The target is a bacterial NYN domain-containing protein; the sequence used here may cover just one domain.

Target sequence: MEKIAILVDVQNVYYTCREQYGRHFDYNQFWSQVTQNRTVVKANAYAIASKDPQQRQFHHILRGIGFEVMLKPFIQRSDGSAKGDWDVGIALDGYELAQEVDTVVLVSGDGDFEPLVTRIAQRFQVKVEVYGVPKLTAQHLIDVASQFHPIEHRLLL

The site combines helices and loops with the target's C-terminal tail. The binder is a nanobody with three binding loops, CDR1 to CDR3.

Starting design: EVQLVESGGGVVQPGGSLRLSCAASGFTDDDYAMYWYRQAAGIERELIARISSDGIADYVDSVKGRFTISRDNSENTMYLQMNSLRAEDTGLYYCAKVRGVGEYPSAIIWGQGTLVTVSS

Modelled complex:
């Protein structure tokens, strides 16, 4: 059975679904779809900590589905800007997991992942599937994916 | 407080049909999906059918073409029409609801389940 690793960029998915559709990503339907006839080696959902009490409940839902929740603190930078992102962490985990699986599934439209996708496909001959909101996914990321799956109404609440 | 109550389960012969209902009470939500899960003995609960807030239905391959999910928003009820039932369809059938609140799909609400047994 095909072995997969799943990496979900929670903030990217939330903001792109909200921006394009005003709706939420359906993690239950996604899980059902992506895991058919496949063995999940690892499924990580990467999130930035917030003070919203609803976040803890959401993380319990994700864990109940099958995700490990990877949580990073929100960090205010010295220039007054605020950033918290997982790009480097997702890329490092993706590179490591690519050695253990047949397919890496990336859920993000962020074009900064193009070098990860290109490198792991070339180095390890792994397939890389990308899920993203089509109008808000970088074309150069789509171009290097083994398969692009648009996030649209069938993957929304 | 939202409660989900399943009904319509029972014993049926292979090839038979059943219609499950999931009645919801006590909720006013803008944006939610509803689901049918089933749990056979010794197996984890699996999603089998989903209907979105805008009425789009999706199914796992094993039930596609045999099962139909629908919702009646005026009665706050979801249905699962199950045709051409097979022995492997035996199990506890749960309805579930997930809604979006703020940044998150934040609450999953489960019913108590209704038993479907397909046997000769």
């Amino acid at each position: 059975m095909e072995k997969i690793a799943i990496l979900v960029d929670v903030q990217n998915v939330y903001y792109t679904c909200r921006e394009q559709y005003g709706r939420h990503f359906d993690y239950n339907q996604f899980w059902s779809q992506v895991t058919q006839n496949r063995t999940v080696v690892k499924a990580n959902a990467y999130a930035i900590a917030s003070k919203d009490p609803q976040q803890r409940q959401f993380h319990h839902i994700l864990r109940g589905i099958g995700f490990e929740v990877m949580l990073k603190p929100f960090i205010q930078r010295s220039d007054g800007s605020a950033k918290g992102d997982w790009d480097v962490g997702i890329a490092l985990d993706g590179y490591e997991l690519a050695q253990e699986v047949d397919t890496v599934v990336l859920v993000s439209g962020d074009g900064d992942f193009e070098p990860l996708v290109t490198r792991i496909a070339q180095r390890f001959q792994v397939k890389v599937e990308v899920y993203g909101v089509p109008k808000l996914t970088a074309q150069h990321l789509i171009d290097v994916a083994s398969q692009f799956h648009p996030i649209e109404h069938r993957l929304l609440l | 407080e939202v409660q989900l109550v399943e009904s319509g389960g029972g014993v049926v012969q292979p090839g038979g049909s059943l219609r499950l209902s999931c009645a919801a009470s006590g909720f006013t939500d803008d944006d939610y999906a509803m689901y049918w899960y089933r749990q056979a003995a010794g197996i984890e609960r699996e999603l089998i059918a989903r209907i979105s807030s805008d009425g789009i239905a999706d199914y796992v391959d094993s039930v596609k073409g045999r099962f139909t999910i629908s919702r009646d928003n005026s009665e706050n009820t979801m249905y699962l029409q199950m045709n051409s039932l097979r022995a492997e369809d035996t199990g506890l059938y749960y309805c579930a609801k997930v809604r979006g609140v703020g940044e998150y799909p934040s609450a999953i609400i489960w019913g108590q389940g209704t038993l479907v047994t397909v046997s000769s």

On the target, the helices contribute residues such as Y14, N28, Q54, F58 and I61, while the loops supply R23, H24, D26 and the tail from H153 to L157. Numbering is sequential along each chain and follows no antibody scheme. Swaps are always in the binder, and each variant is compared with the working design, the best so far. Every structure and binding effect described here is computed, not measured.

## Variant 1

What does Y35N+D54L+E103I, one swap in each CDR, do to the starting design?

Result: It underperforms in silico. In the starting design, Y35 hydrogen-bonds to target D26 and rests against target N28, D54 forms a salt bridge with target R23, and E103 only grazes the surface. The variant cannot be placed reliably on the target, so its contacts are unknown. Removing an aromatic ring and a paired charge may be costly, but no single swap can be blamed.

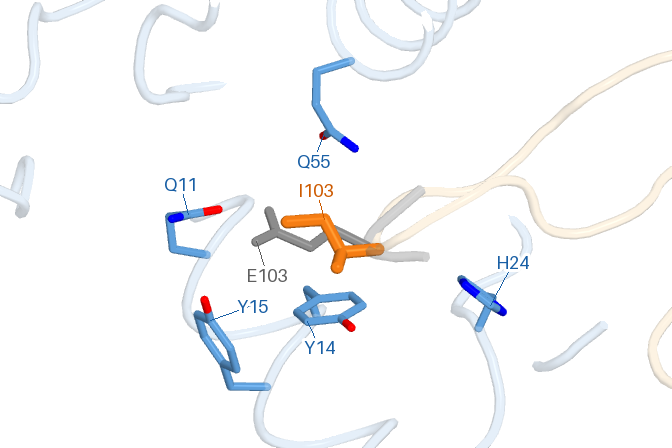
E103I near target Y14, H24 and Q55, with the old side chain gray, the new one orange and target residues blue. Dashes in these pictures mark polar contacts in a single prediction; the discussion ignores those that don't recur across predictions.

## Variant 2

How does I56T+G100Y+E103L, spanning CDR2 and CDR3, fare?

Result: The combination is predicted to weaken binding. Before the swaps, I56 lies against target H153 and R154, G100 has no lasting contact, and E103 brushes target Y14 and H24. Threonine offers less nonpolar surface, tyrosine adds bulk and leucine removes a charge. Without a trustworthy model of the new complex, the cause stays open.

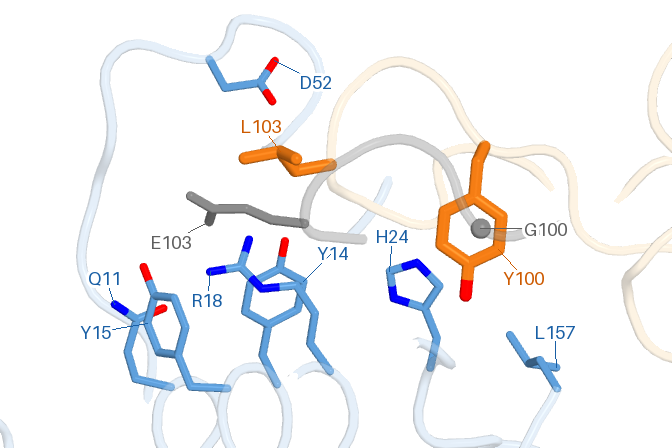
E103L and G100Y with target Y14, R18, H24 and L157.

## Variant 3

What follows from Y104N+A107W in CDR3?

Result: This variant also underperforms in silico, and the starting design stays. Y104 sits against target Q55 and F58 and hydrogen-bonds to the former, while A107 just reaches target I61. Losing the ring or crowding in a tryptophan could each hurt, but the variant's placement is too uncertain to tell.

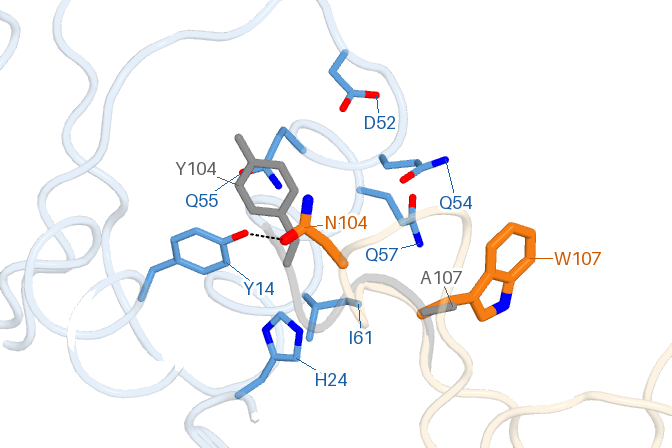
Y104N and A107W with target Y14, Q55, Q57 and I61.

## Variant 4

What does Y104W do on its own?

Result: It outperforms the starting design in silico and becomes the working design. W104 gives up the hydrogen bond to target Q55, stays against target Q55 and F58, and adds contact with target Y14. The broader ring probably suits this partly aromatic patch well enough to outweigh the lost bond.

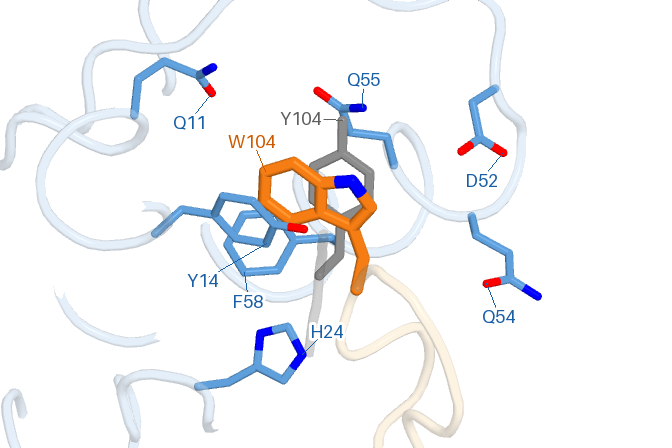
Y104W among target Y14, Q54, Q55 and F58.

## Variant 5

How does R99Q+G100I, earlier in CDR3, affect the design?

Result: The pair is predicted to strengthen binding greatly, and both swaps are carried forward. Position 99 has no persistent target contact as either arginine or glutamine. I100, however, settles against target H24, where glycine has no side chain to offer. That added surface is a plausible cause, although a stiffer loop or the removal of a positive charge may also contribute.

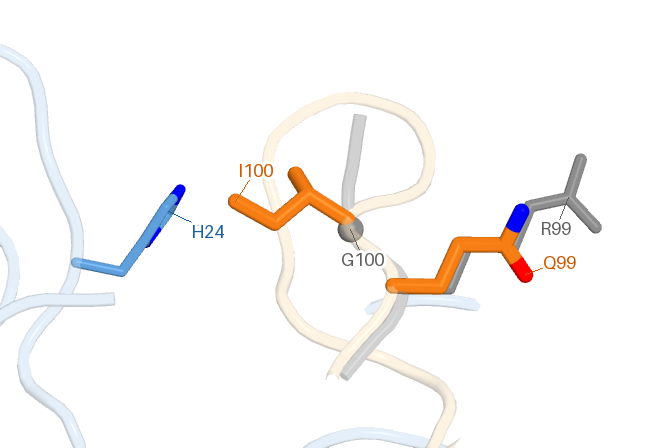
G100I and R99Q with target H24.

## Variant 6

What happens with Y32D+A57T+I108M, spread over all three CDRs?

Result: The variant outperforms the working design in silico and replaces it. D32 loses the tyrosine's contact with target L157. T57 keeps a backbone hydrogen bond to target R154, and M108 touches target I61 as isoleucine does. Elsewhere, binder S53 regains a hydrogen bond to the backbone of target L157, while binder D54 regains its salt bridge to target R23 and adds a hydrogen bond to target H153. CDR2 may therefore sit better, though the responsible swap is not isolated.

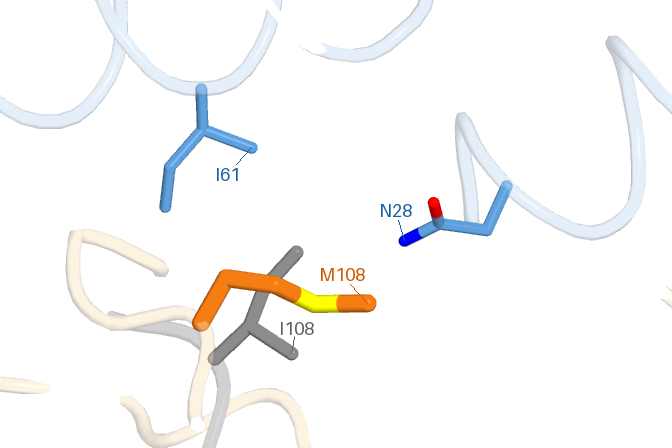
I108M beside target N28 and I61.

## Variant 7

Does S53P+V101E+S106T, in CDR2 and CDR3, change the prediction?

Result: Predicted binding is about the same, so the working design stays. P53 loses serine's hydrogen bond to target L157, and E101 only skims target Q54, which valine rests against. T106 keeps serine's contacts with target Q54 and Q57. Binder A33 and M108 also lose contacts, but new ones may compensate: binder V60 and D61 reach target Q36, and I100 reaches target L157.

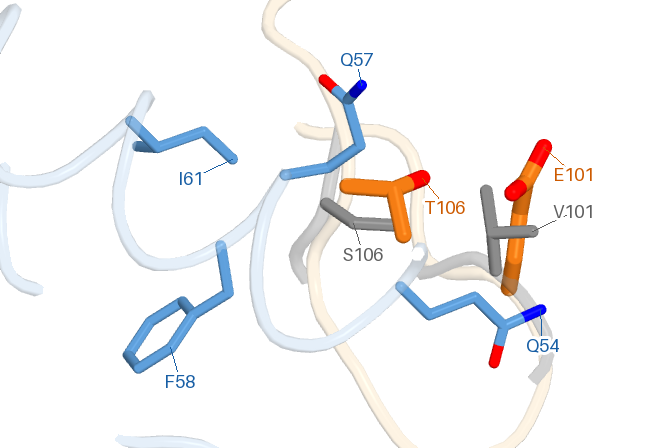
S106T and V101E with target Q54, Q57, F58 and I61.

## Variant 8

What comes of I56L+S106T, conservative swaps in CDR2 and CDR3?

Result: The variant roughly ties in silico and is not kept. Position 56 shifts from target R154 to target H153, and T106 stays on target Q54 and Q57. Binder M108 moves from target I61 to target N28, and S53 loses its bond to the tail. Similar side chains appear to give a different but comparable fit.

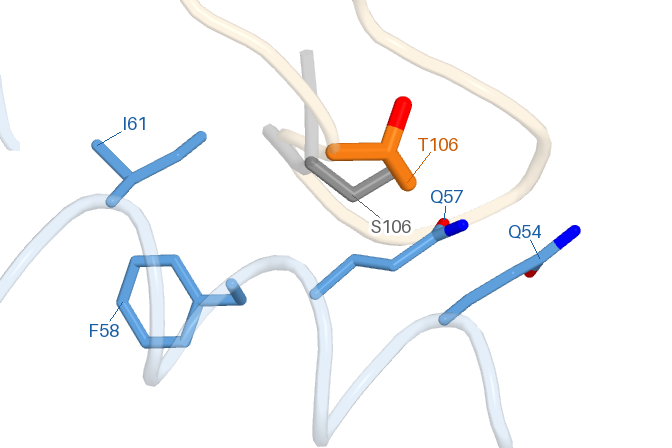
S106T beside target Q54, Q57, F58 and I61.

## Variant 9

How does the design respond to S52Q+S53W+S106H, which enlarges serines in CDR2 and CDR3?

Result: These swaps are predicted to weaken binding. Q52 hydrogen-bonds to the backbone of target H153 and L156, where serine makes only glancing contact. However, W53 loses the bond to target L157, and H106 keeps target Q57 but leaves target Q54. The salt bridge from binder D54 to target R23 also disappears, as does binder A33's contact with target L157. The added bulk may disrupt more than the new contacts repay.

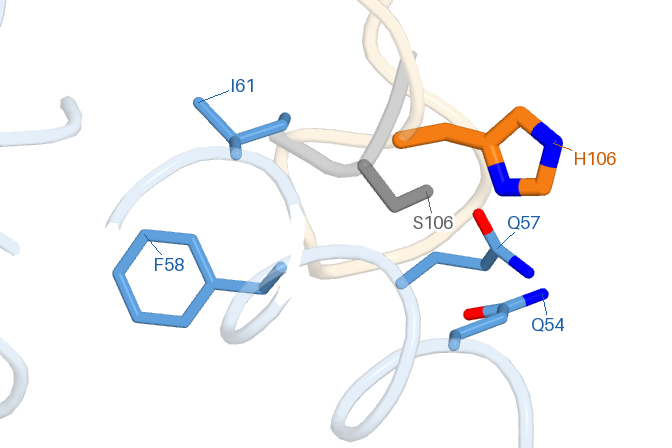
S106H with target Q54, Q57, F58 and I61.

## Variant 10

What is the effect of V98Y+V101S in CDR3?

Result: It underperforms in silico by a wide margin. V98 touches target L157; tyrosine keeps that contact, reaches target I61 and hydrogen-bonds to target N28. S101 replaces valine's packing against target Q54 with a hydrogen bond. Meanwhile binder W104, P105 and M108 lose contact with target Q54, L157 and I61, respectively. The new interactions seem to come at the expense of the rest of the loop.

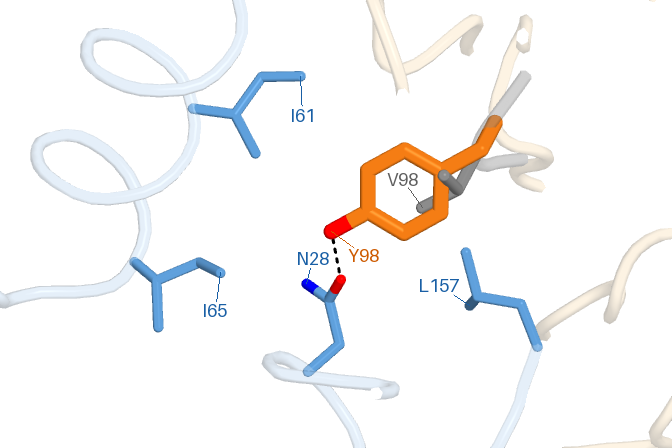
V98Y among target N28, I61, I65 and L157.

## Variant 11

What happens when W104Y restores the original CDR3 tyrosine?

Result: Predicted binding weakens, so tryptophan stays. Both rings touch target Y14, Q54, Q55 and F58, so the contact partners do not explain the difference. The outcome agrees with variant 4 and suggests that the larger ring covers this patch more fully.

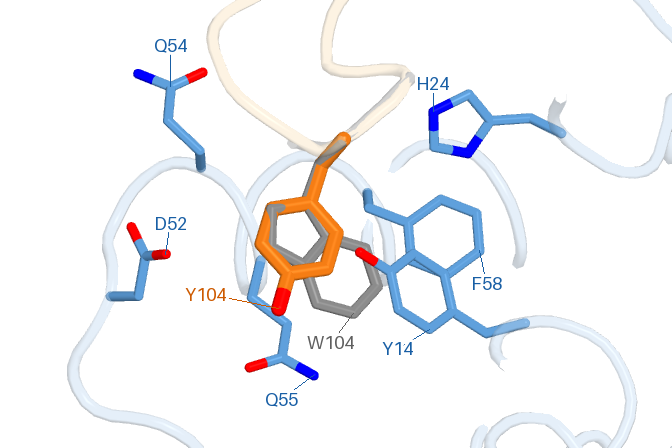
W104Y among target Y14, Q54, Q55 and F58.

## Variant 12

How does the single CDR3 swap S106F perform?

Result: It underperforms the working design in silico. Phenylalanine touches target Q54 and Q57, as serine does. However, binder I100 loses target H24, P105 loses target L157, and M108 trades target I61 for target N28. A large ring beside these polar glutamines probably displaces the loop, whereas the smaller threonine appears to be tolerated.

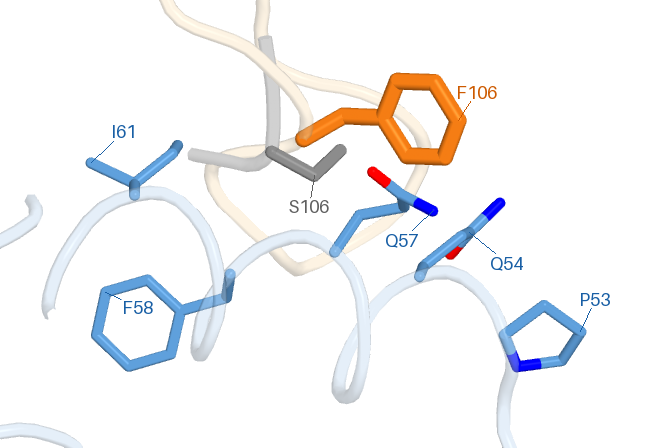
S106F with target P53, Q54, Q57, F58 and I61.

## Variant 13

What does D29L+S106T, in CDR1 and CDR3, bring?

Result: There is little change in silico, and neither swap is kept. Position 29 has no regular target contact before or after, and T106 again meets target Q54 and Q57. The contacts of binder V60 and D61 with target Q36, and of I100 with target L157, reappear. They may offset the loss of contacts from binder S53, E103 and M108 to target L157, Y14 and I61, respectively.

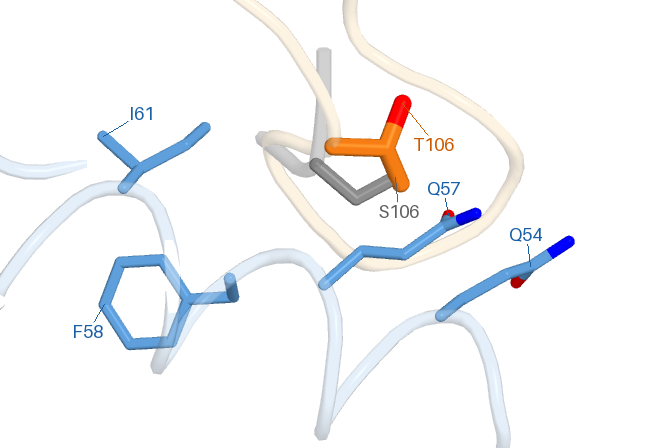
S106T near target Q54, Q57, F58 and I61.

## Variant 14

How does R50G+D58Q, which removes opposite charges from CDR2, fare?

Result: Predicted binding holds roughly level, and the working design is retained. R50 forms a salt bridge with target D26 and hydrogen-bonds to the backbone of target R154 and L156; glycine does none of this. Q58 exchanges aspartate's salt bridge with target R154 for packing and a hydrogen bond to that residue's backbone, while binder T57 loses its own bond there. The contacts do not readily explain the tie. Perhaps the cost of stripping water from these charges cancels much of their benefit.

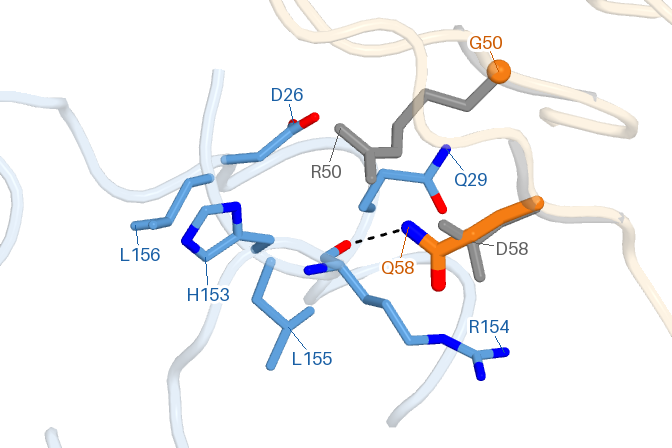
R50G and D58Q with target D26, Q29, R154 and L156.

## Variant 15

What does S53P in CDR2 do alone?

Result: It performs about equally in silico and is not adopted. Proline lacks serine's hydroxyl and rests against target L157 instead of hydrogen-bonding to its backbone. Binder V60 and D61 gain contact with target Q36, while M108 leaves target I61. The serine's bond appears replaceable.

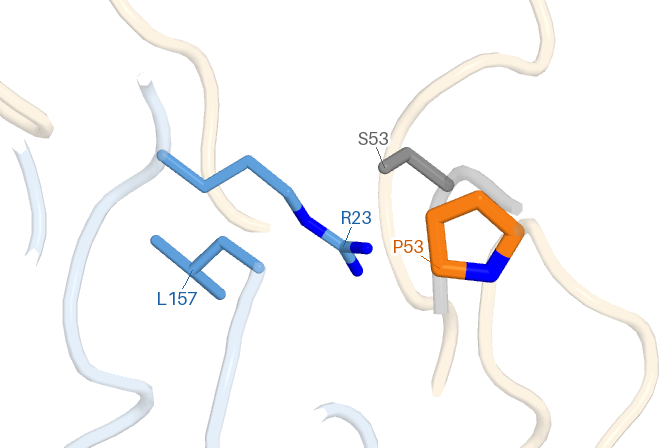
S53P with target R23 and L157.

## What this target wants from a binder

The best design overall is variant 6, which carries Y32D+A57T+R99Q+G100I+Y104W+I108M. It far outperforms the starting design in silico, and its interface is predicted with confidence.

Final design: EVQLVESGGGVVQPGGSLRLSCAASGFTDDDDAMYWYRQAAGIERELIARISSDGITDYVDSVKGRFTISRDNSENTMYLQMNSLRAEDTGLYYCAKVQIVGEWPSAMIWGQGTLVTVSS

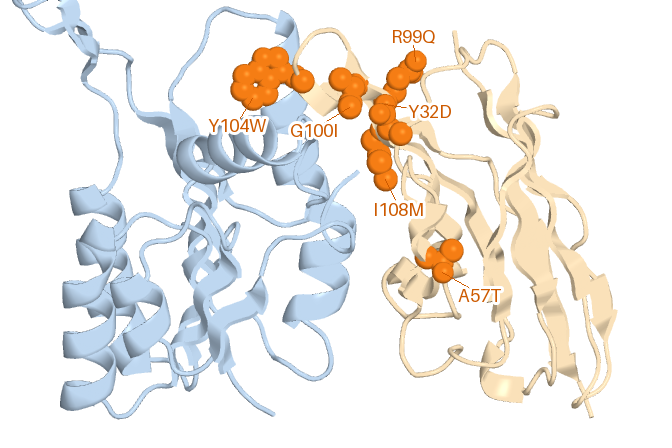
The whole final complex, with the target pale blue, the binder pale orange and the side chains that differ from the start as orange spheres.

The predictions favor a CDR3 that lays nonpolar side chains across target Y14, H24, Q54, F58 and L157. The clearest preference is for tryptophan over tyrosine at binder position 104. Isoleucine at 100, together with glutamine at 99, gives the largest predicted gain. Binder V98, V101 and P105 complete this surface, with a small polar serine or threonine at 106.

Polar contacts surround it. Binder Y35 and Y37 hydrogen-bond to target D26 and N28, and the acidic binder residues D54 and E103 pair with target R23 and R18. Keeping them is consistent with the predictions, although none is tested alone. Along the target's tail, CDR2 tolerates proline at 53, leucine at 56 and the joint removal of charges at 50 and 58.

The predictions argue against a smaller side chain at binder position 104 or a bulky ring at 106. They also disfavor S52Q+S53W+S106H and, most strongly, V98Y+V101S, both of which add hydrogen bonds while existing contacts are lost.